A nanobody against the sulfur carrier protein ThiS

A phenylalanine sits just ahead of the glycine-rich tail of the bacterial sulfur carrier protein ThiS, offering a large aromatic ring beside a patch of small hydrophobic and charged side chains. This site is our target, and the binder is a nanobody.

The target sequence: MVVQAMKVTINGKEQEVSGIKSVRDLLDHLGLDCSKVAVEVNSCVIKRDEYDQTAISHGDVVEIVRFVGGG

The starting nanobody: QVQLQESGGGLVQAGGSLRLSCAASGQTDSIIFMGWFRQAPGKEREFVALIALIDDGTYYADSVQGRFTISRDNAETTVYLQMNSLKPEDTAVYYCAAARRVRSDLLSMFKYWGQGTQVTVSS

Predicted starting complex, target first:
């Protein structure tokens, strides 16, 4: 199986990722809890219930914040 | 510009309750988060609770989970913080904050701040 790499900018840092198709896939790849984050893709805030169906494409710019208080 | 006005602070005995309000005015239609931070004397400002306006998702600091509830008015850009089972450790100036964008640093993500309302919990 050919694994296609793509480049995505995440919080200002360009990264190569593979096997990522959705925002949900990206969050799982990063080890982030979907219930404790918010995400913008290309300056558009993504509703949490749309993470599974929102595509991540080569060249996308993603901003992710974690809502962790006190640890 | 967005202006935030807090109200509802005061003095209360441990175990008591207070409800804070924050009214947003100005150019509020592009705000994506509103919430509460607090700062005790000699400590850094810390996250308390916030609500995503796009889907009403709520987020809480571990120290207040189960005791505090953030909510908002459906018709207004006003958020509330119901604070129950208050402890002396909750004593701080509470700041309302608003954000238009997601940024990786939670504190700097919030560009609009109220002037703060004092909450004092006596033992």
């Amino acid at each position: 199986m050919v694994v296609q790499a793509m480049k995505v900018t995440i919080n200002g840092k360009e990264q190569e990722v593979s096997g990522i198709k959705s925002v949900r896939d990206l969050l799982d790849h990063l080890g982030l809890d979907c219930s404790k984050v918010a995400v913008e893709v290309n300056s558009c805030v993504i509703k949490r219930d749309e993470y599974d169906q929102t595509a991540i494409s080569h060249g996308d710019v993603v901003e992710i914040v974690r809502f962790v208080g006190g640890g | 510009q967005v202006q935030l006005q807090e109200s509802g602070g005061g003095l209360v005995q441990a175990g008591g309750s207070l409800r804070l309000s924050c009214a947003a005015s100005g150019q509020t239609d592009s705000i994506i988060f509103m919430g509460w931070f607090r700062q005790a004397p000699g400590k850094e400002r810390e996250f308390v609770a916030l609500i995503a306006l796009i889907d009403d998702g709520t987020y809480y600091a571990d120290s207040v989970q189960g005791r505090f509830t953030i909510s908002r008015d459906n018709a207004e850009t006003t958020v509330y913080l119901q604070m129950n089972s208050l402890k002396p450790e909750d004593t701080a100036v509470y700041y309302c904050a608003a954000a238009r964008r997601v940024r990786s640093d939670l504190l700097s993500m919030f560009k609009y701040w109220g002037q703060g309302t004092q909450v004092t919990v006596s033992s």

Residues are numbered sequentially along each chain, without an antibody numbering scheme. All structures and effects here come from computation, and none from experiment. Each candidate is compared with the baseline, the best design up to that point, beginning with the starting nanobody.

What happens if we change phenylalanine 33 to isoleucine in the binder's CDR1?

Result: Predicted binding is weaker. The ring lies against the target's Ala38 and Phe67, whereas isoleucine only grazes Ala38, and binder Tyr59 also loses touch with target Arg48. The smaller side chain probably lacks the reach to cover this patch.

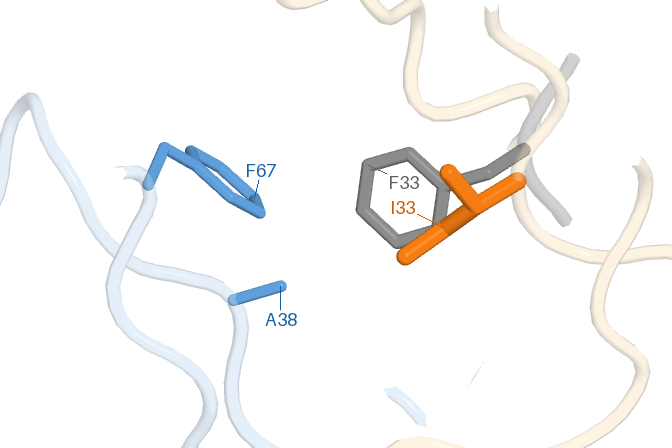
Phenylalanine 33 to isoleucine near Ala38 and Phe67, with the old side chain gray, the new one orange and target residues blue. Dashes in these pictures mark polar contacts in a single prediction; a bond that most other predictions lack is treated as absent in the text.

How does isoleucine 54 to arginine, in CDR2, fare?

Result: The modelled interaction gets weaker. Isoleucine rests on the target's Val45 and Lys47, while arginine keeps only Val45. A positive charge may be unwelcome so near a lysine.

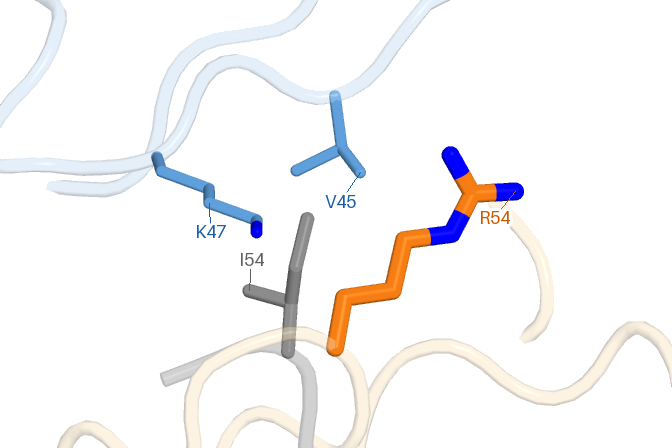
Isoleucine 54 to arginine, with target Val45 and Lys47.

What about isoleucine 32 to arginine, in CDR1?

Result: Predicted binding is stronger, and this candidate becomes the baseline. Isoleucine only brushes the target's Glu40 and Val45, but arginine settles against Val45, plausibly using its long hydrocarbon stem. Binder Phe33 trades target Phe67 for Val45, and binder Tyr59 gains target Val37, so the benefit may be spread across the interface.

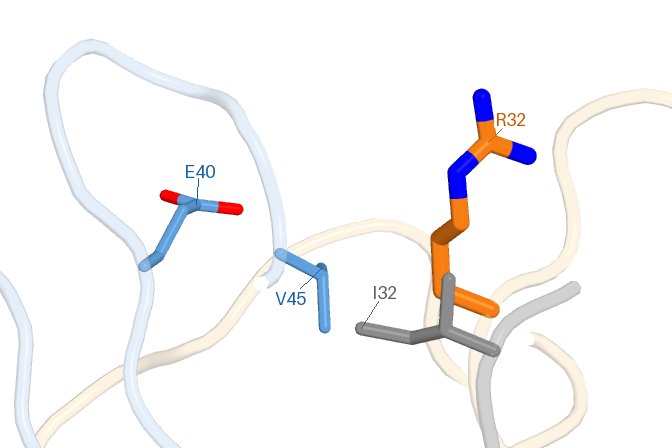
Isoleucine 32 to arginine, with target Glu40 and Val45.

What follows from tyrosine 59 to phenylalanine, in CDR2?

Result: Predicted binding is about the same, and the baseline keeps tyrosine. Both rings contact the target's Lys36, Arg48 and Phe67. Removing the hydroxyl costs the hydrogen bond to the backbone of target Val37, along with the packing there, which suggests that the ring does most of the work.

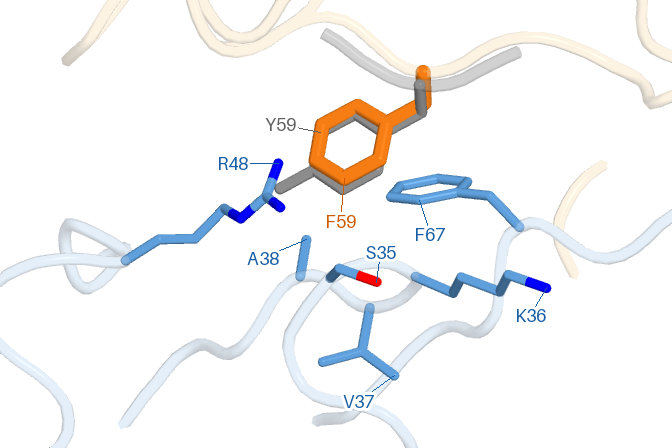
Tyrosine 59 to phenylalanine, with target residues including Lys36, Val37, Arg48 and Phe67.

Now take phenylalanine 33 to proline, in CDR1. What would you expect?

Result: The modelled interaction gets much weaker. Phenylalanine covers the target's Ala38 and Val45 in the baseline, but with proline the nanobody cannot be placed reliably. Proline removes the aromatic surface and constrains the backbone, and either could be responsible.

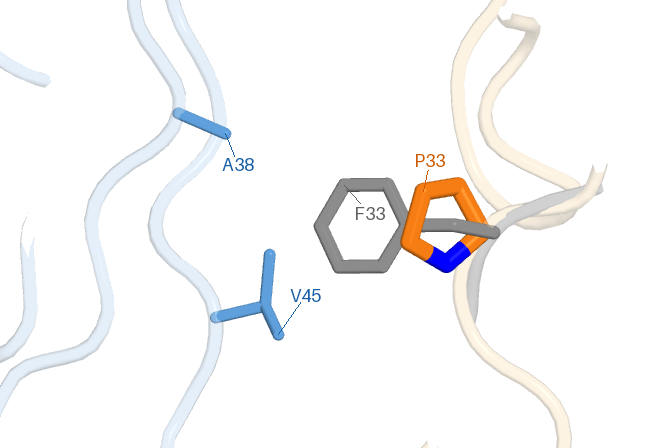
Phenylalanine 33 to proline, laid onto the earlier pose, with target Ala38 and Val45.

Where does leucine 50 to aspartate, in CDR2, take us?

Result: Predicted binding is far weaker. Leucine sits against the target's Phe67, and the aspartate candidate has no trustworthy pose. The likely problem is the cost of stripping water from a charged group beside a nonpolar ring.

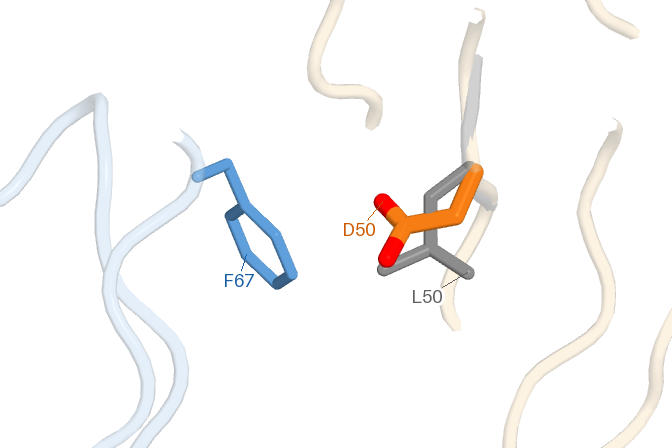
Leucine 50 to aspartate, laid onto the earlier pose, with target Phe67.

And tyrosine 59 to aspartate, in the same loop?

Result: Predicted binding is much weaker. Of tyrosine's target partners, Lys36, Val37, Arg48 and Phe67, only Phe67 remains, and the backbone hydrogen bond disappears. Aspartate forms no salt bridge with the lysine or arginine. Since phenylalanine is tolerated here, a broad ring seems to be what matters.

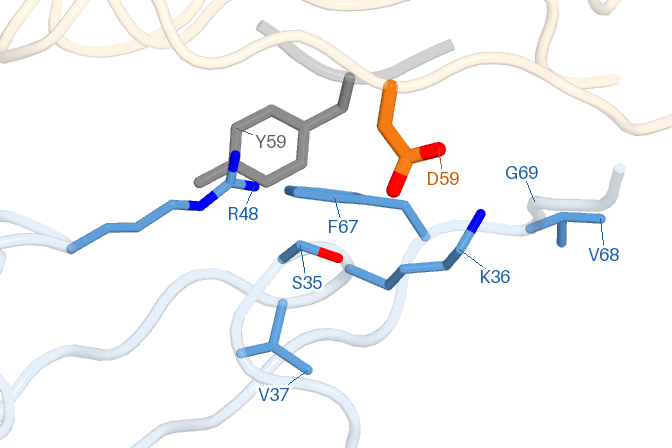
Tyrosine 59 to aspartate, with target residues including Lys36, Val37, Arg48 and Phe67.

What does leucine 106 to phenylalanine do in CDR3?

Result: The modelled interaction gets weaker. Either side chain contacts the target's Val65 and Phe67, but elsewhere binder Tyr59 loses target Lys36 and Val37, including its hydrogen bond. The bulkier ring may nudge the partners out of alignment.

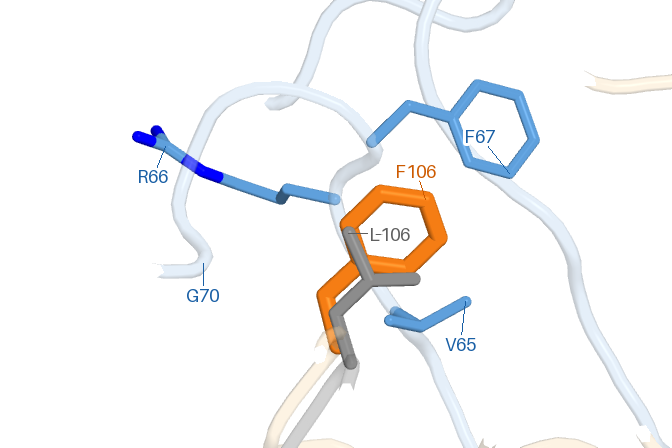
Leucine 106 to phenylalanine, with target residues including Val65 and Phe67.

Suppose we change arginine 32 to leucine in CDR1. What then?

Result: This candidate has weaker predicted binding. Leucine still touches the target's Val45, yet binder Arg101 loses its salt bridge to target Glu40 and binder Tyr59 its packing against target Val37. Arginine now outranks both leucine and isoleucine here, perhaps because it better supports the surrounding contacts.

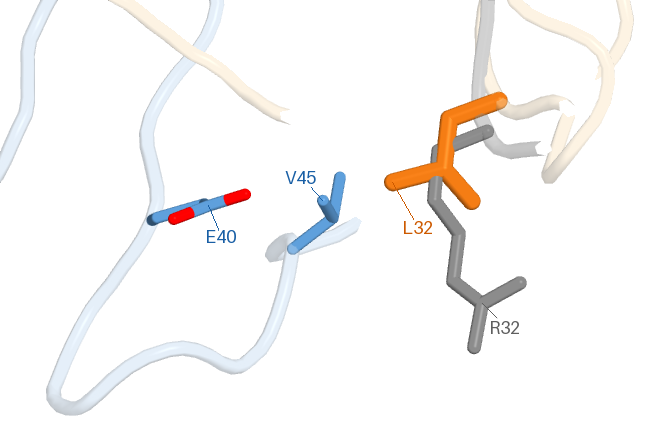
Arginine 32 to leucine, with target Glu40 and Val45.

How does the interface respond to glycine 57 to valine, in CDR2?

Result: The modelled interaction gets stronger, so Val57 joins Arg32 in the baseline. Glycine, having no side chain, hardly reaches the target's Arg48, while valine lies against it. The added nonpolar surface probably fills a gap along the arginine's stem.

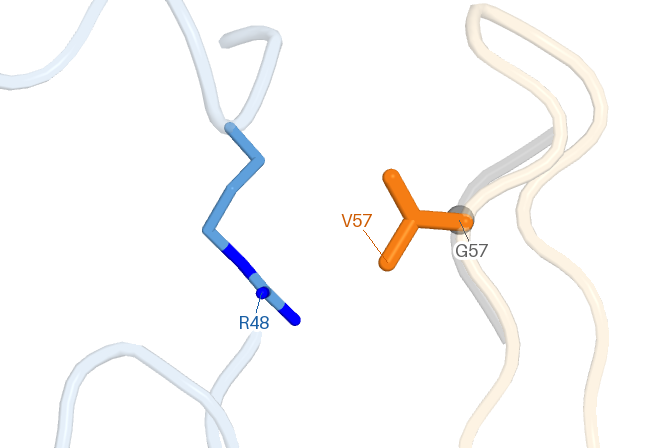
Glycine 57 to valine, with target Arg48.

What comes of aspartate 55 to tyrosine, also in CDR2?

Result: Predicted binding is far weaker. Aspartate contacts the target's Lys47 and hydrogen bonds to the backbone of Arg48, and tyrosine gives up both for Val45. Binder Arg32 loses target Val45, binder Ile54 loses target Lys47, and binder Tyr59 loses its hydrogen bond. The aspartate appears to anchor this side of the interface.

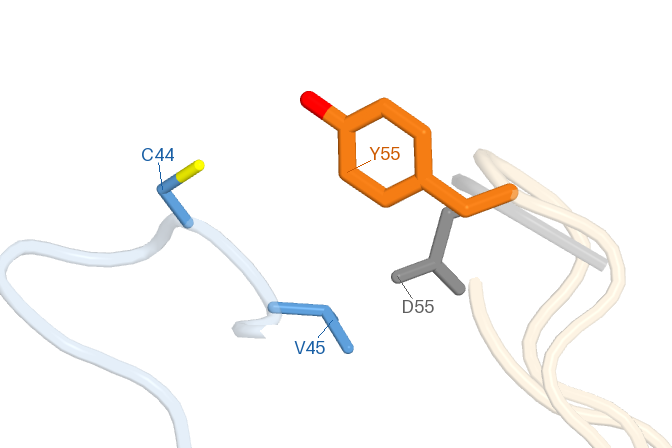
Aspartate 55 to tyrosine, with the old binder laid onto the new pose, near target Cys44 and Val45.

Consider methionine 109 to arginine, in CDR3. Which way does it go?

Result: The modelled interaction gets much weaker. Methionine rests on the target's Val65, and with arginine no dependable arrangement of the complex emerges. Both side chains are long and flexible, so the charged tip is the likely misfit on this hydrophobic surface.

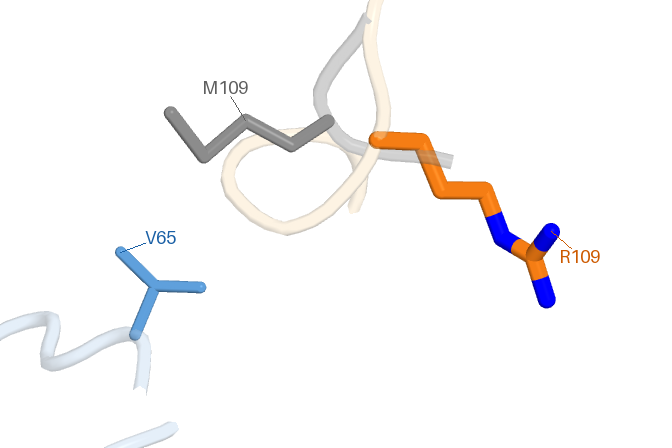
Methionine 109 to arginine, laid onto the earlier pose, with target Val65.

What is the effect of isoleucine 54 to proline, in CDR2?

Result: Predicted binding is much weaker. Isoleucine's contacts with the target's Val45 and Lys47 vanish, and proline makes no lasting ones of its own. Next door, binder Asp55 loses its hydrogen bond to target Arg48 and comes close to the like charge of target Asp49. Proline may be reshaping the loop.

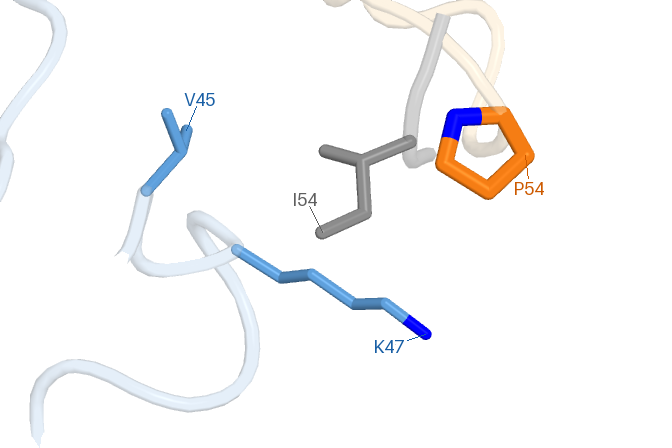
Isoleucine 54 to proline, with target Val45 and Lys47.

And isoleucine 54 to valine?

Result: The modelled interaction is essentially unchanged, and isoleucine stays. Valine keeps both target partners, Val45 and Lys47. Set beside arginine and proline, this suggests that the position suits a branched hydrophobic side chain, with some latitude in size.

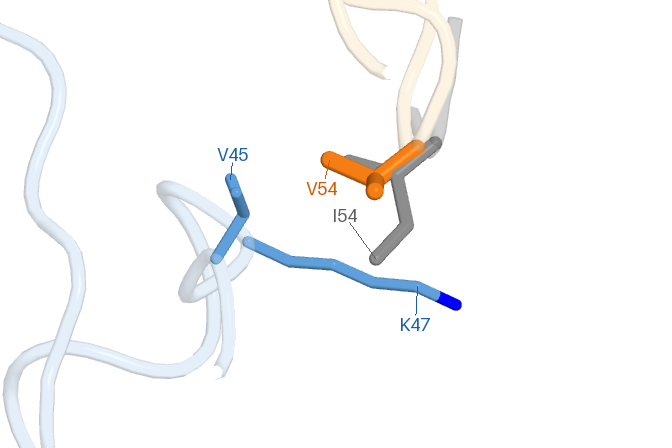
Isoleucine 54 to valine, with target Val45 and Lys47.

What should we expect from aspartate 55 to glutamine, in CDR2?

Result: Predicted binding is far weaker. Like tyrosine, glutamine abandons the target's Lys47 and Arg48 backbone for Val45. The nanobody shifts, so that its Phe33, Ala52 and Val57 find new partners in target Glu40, Val45 and Lys47 respectively, while its Arg32, Phe33 and Ile54 lose old ones. Polarity alone seems insufficient, and aspartate's short reach, its charge or both may be needed.

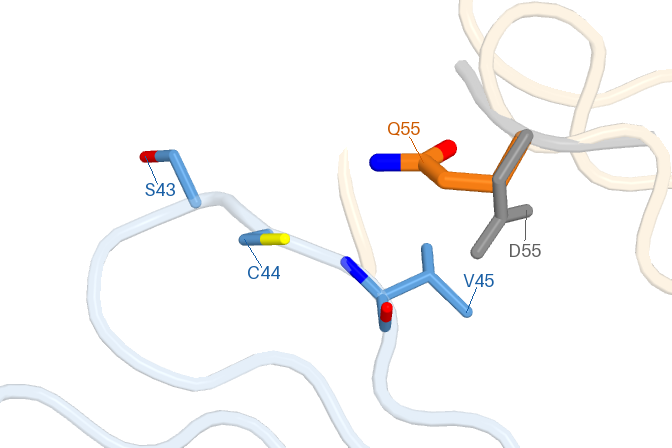
Aspartate 55 to glutamine, with the old binder laid onto the new pose, near target Ser43, Cys44 and Val45.

How does leucine 50 to valine, in CDR2, compare?

Result: Predicted binding is stronger, and Val50 is carried into the baseline. Valine preserves the contact with the target's Phe67, and the binder's framework residue Phe47 gains target Val68. Unlike aspartate, valine keeps the position nonpolar, and its smaller size may let the target settle closer to the framework.

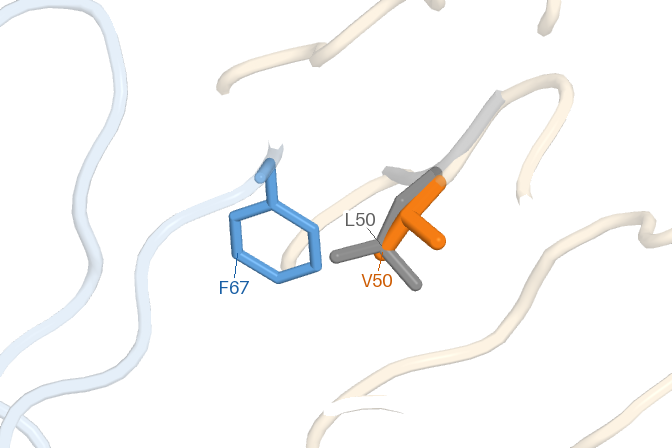
Leucine 50 to valine, with target Phe67.

What happens with valine 102 to histidine, in CDR3?

Result: The modelled interaction gets much weaker. Valine nestles among the target's Ala38, Glu40, Glu63, Ile64 and Val65, with a backbone hydrogen bond to Glu40. Histidine loses that bond and Ile64, though it adds Val39 and hydrogen bonds to the backbone of Ala38 and Val65. Binder Arg32 gains a salt bridge to target Glu40, but binder Phe33, Arg101 and Leu106 lose their packing on target Val45, Glu40 and Val65. The larger, polar ring probably disturbs a close fit more than its new bonds can repay.

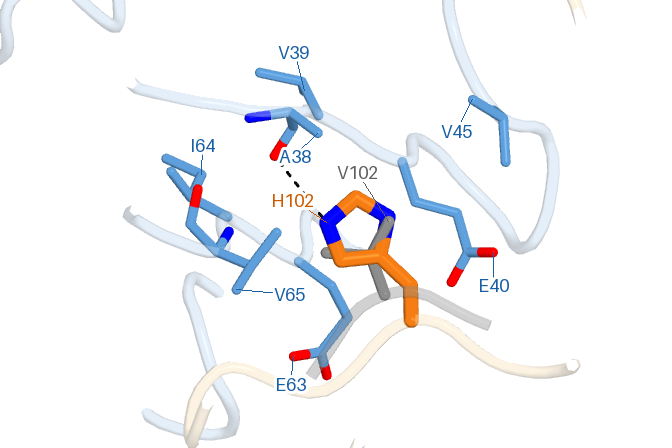
Valine 102 to histidine, with target residues including Ala38, Glu40, Ile64 and Val65.

The best design overall combines isoleucine 32 to arginine, glycine 57 to valine and leucine 50 to valine. Its predicted binding is far stronger than that of the starting nanobody, and its interface is modelled with confidence.

The final sequence: QVQLQESGGGLVQAGGSLRLSCAASGQTDSIRFMGWFRQAPGKEREFVAVIALIDDVTYYADSVQGRFTISRDNAETTVYLQMNSLKPEDTAVYYCAAARRVRSDLLSMFKYWGQGTQVTVSS

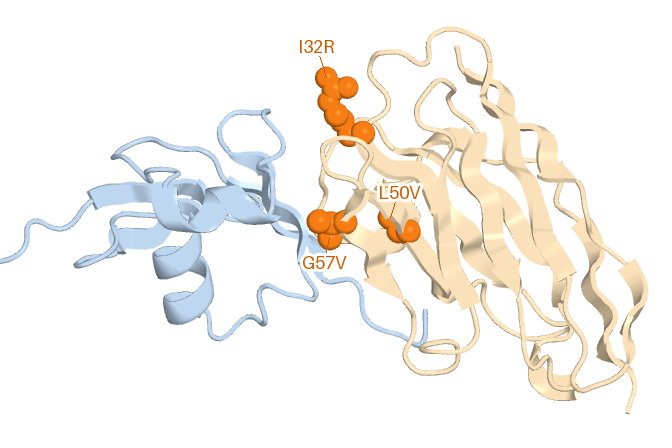
The final complex, with the target pale blue, the binder pale orange and side chains that differ from the start as orange spheres.

So what does this target want from a binder? The predictions favor nonpolar cover over its Phe67 and Val65, supplied by binder Phe33, Phe47, Val50, Leu106 and Met109, with aromatic rings at 33 and 59 and a compact valine at 102 against the target's strands. Around the target's Val45, Lys47 and Arg48, they favor binder arginine at 32, isoleucine or valine at 54, valine at 57, and aspartate at 55 to hold the Arg48 backbone. Binder Arg101 pairs with target Glu40 in the final model, though no edit tests it directly.

The predictions argue against aspartate at binder positions 50 and 59, arginine at 54 and 109, proline at 33 and 54, larger rings at 102 and 106, and tyrosine or glutamine at 55. They favor a side chain that fits its own spot while leaving the main contacts around it in place.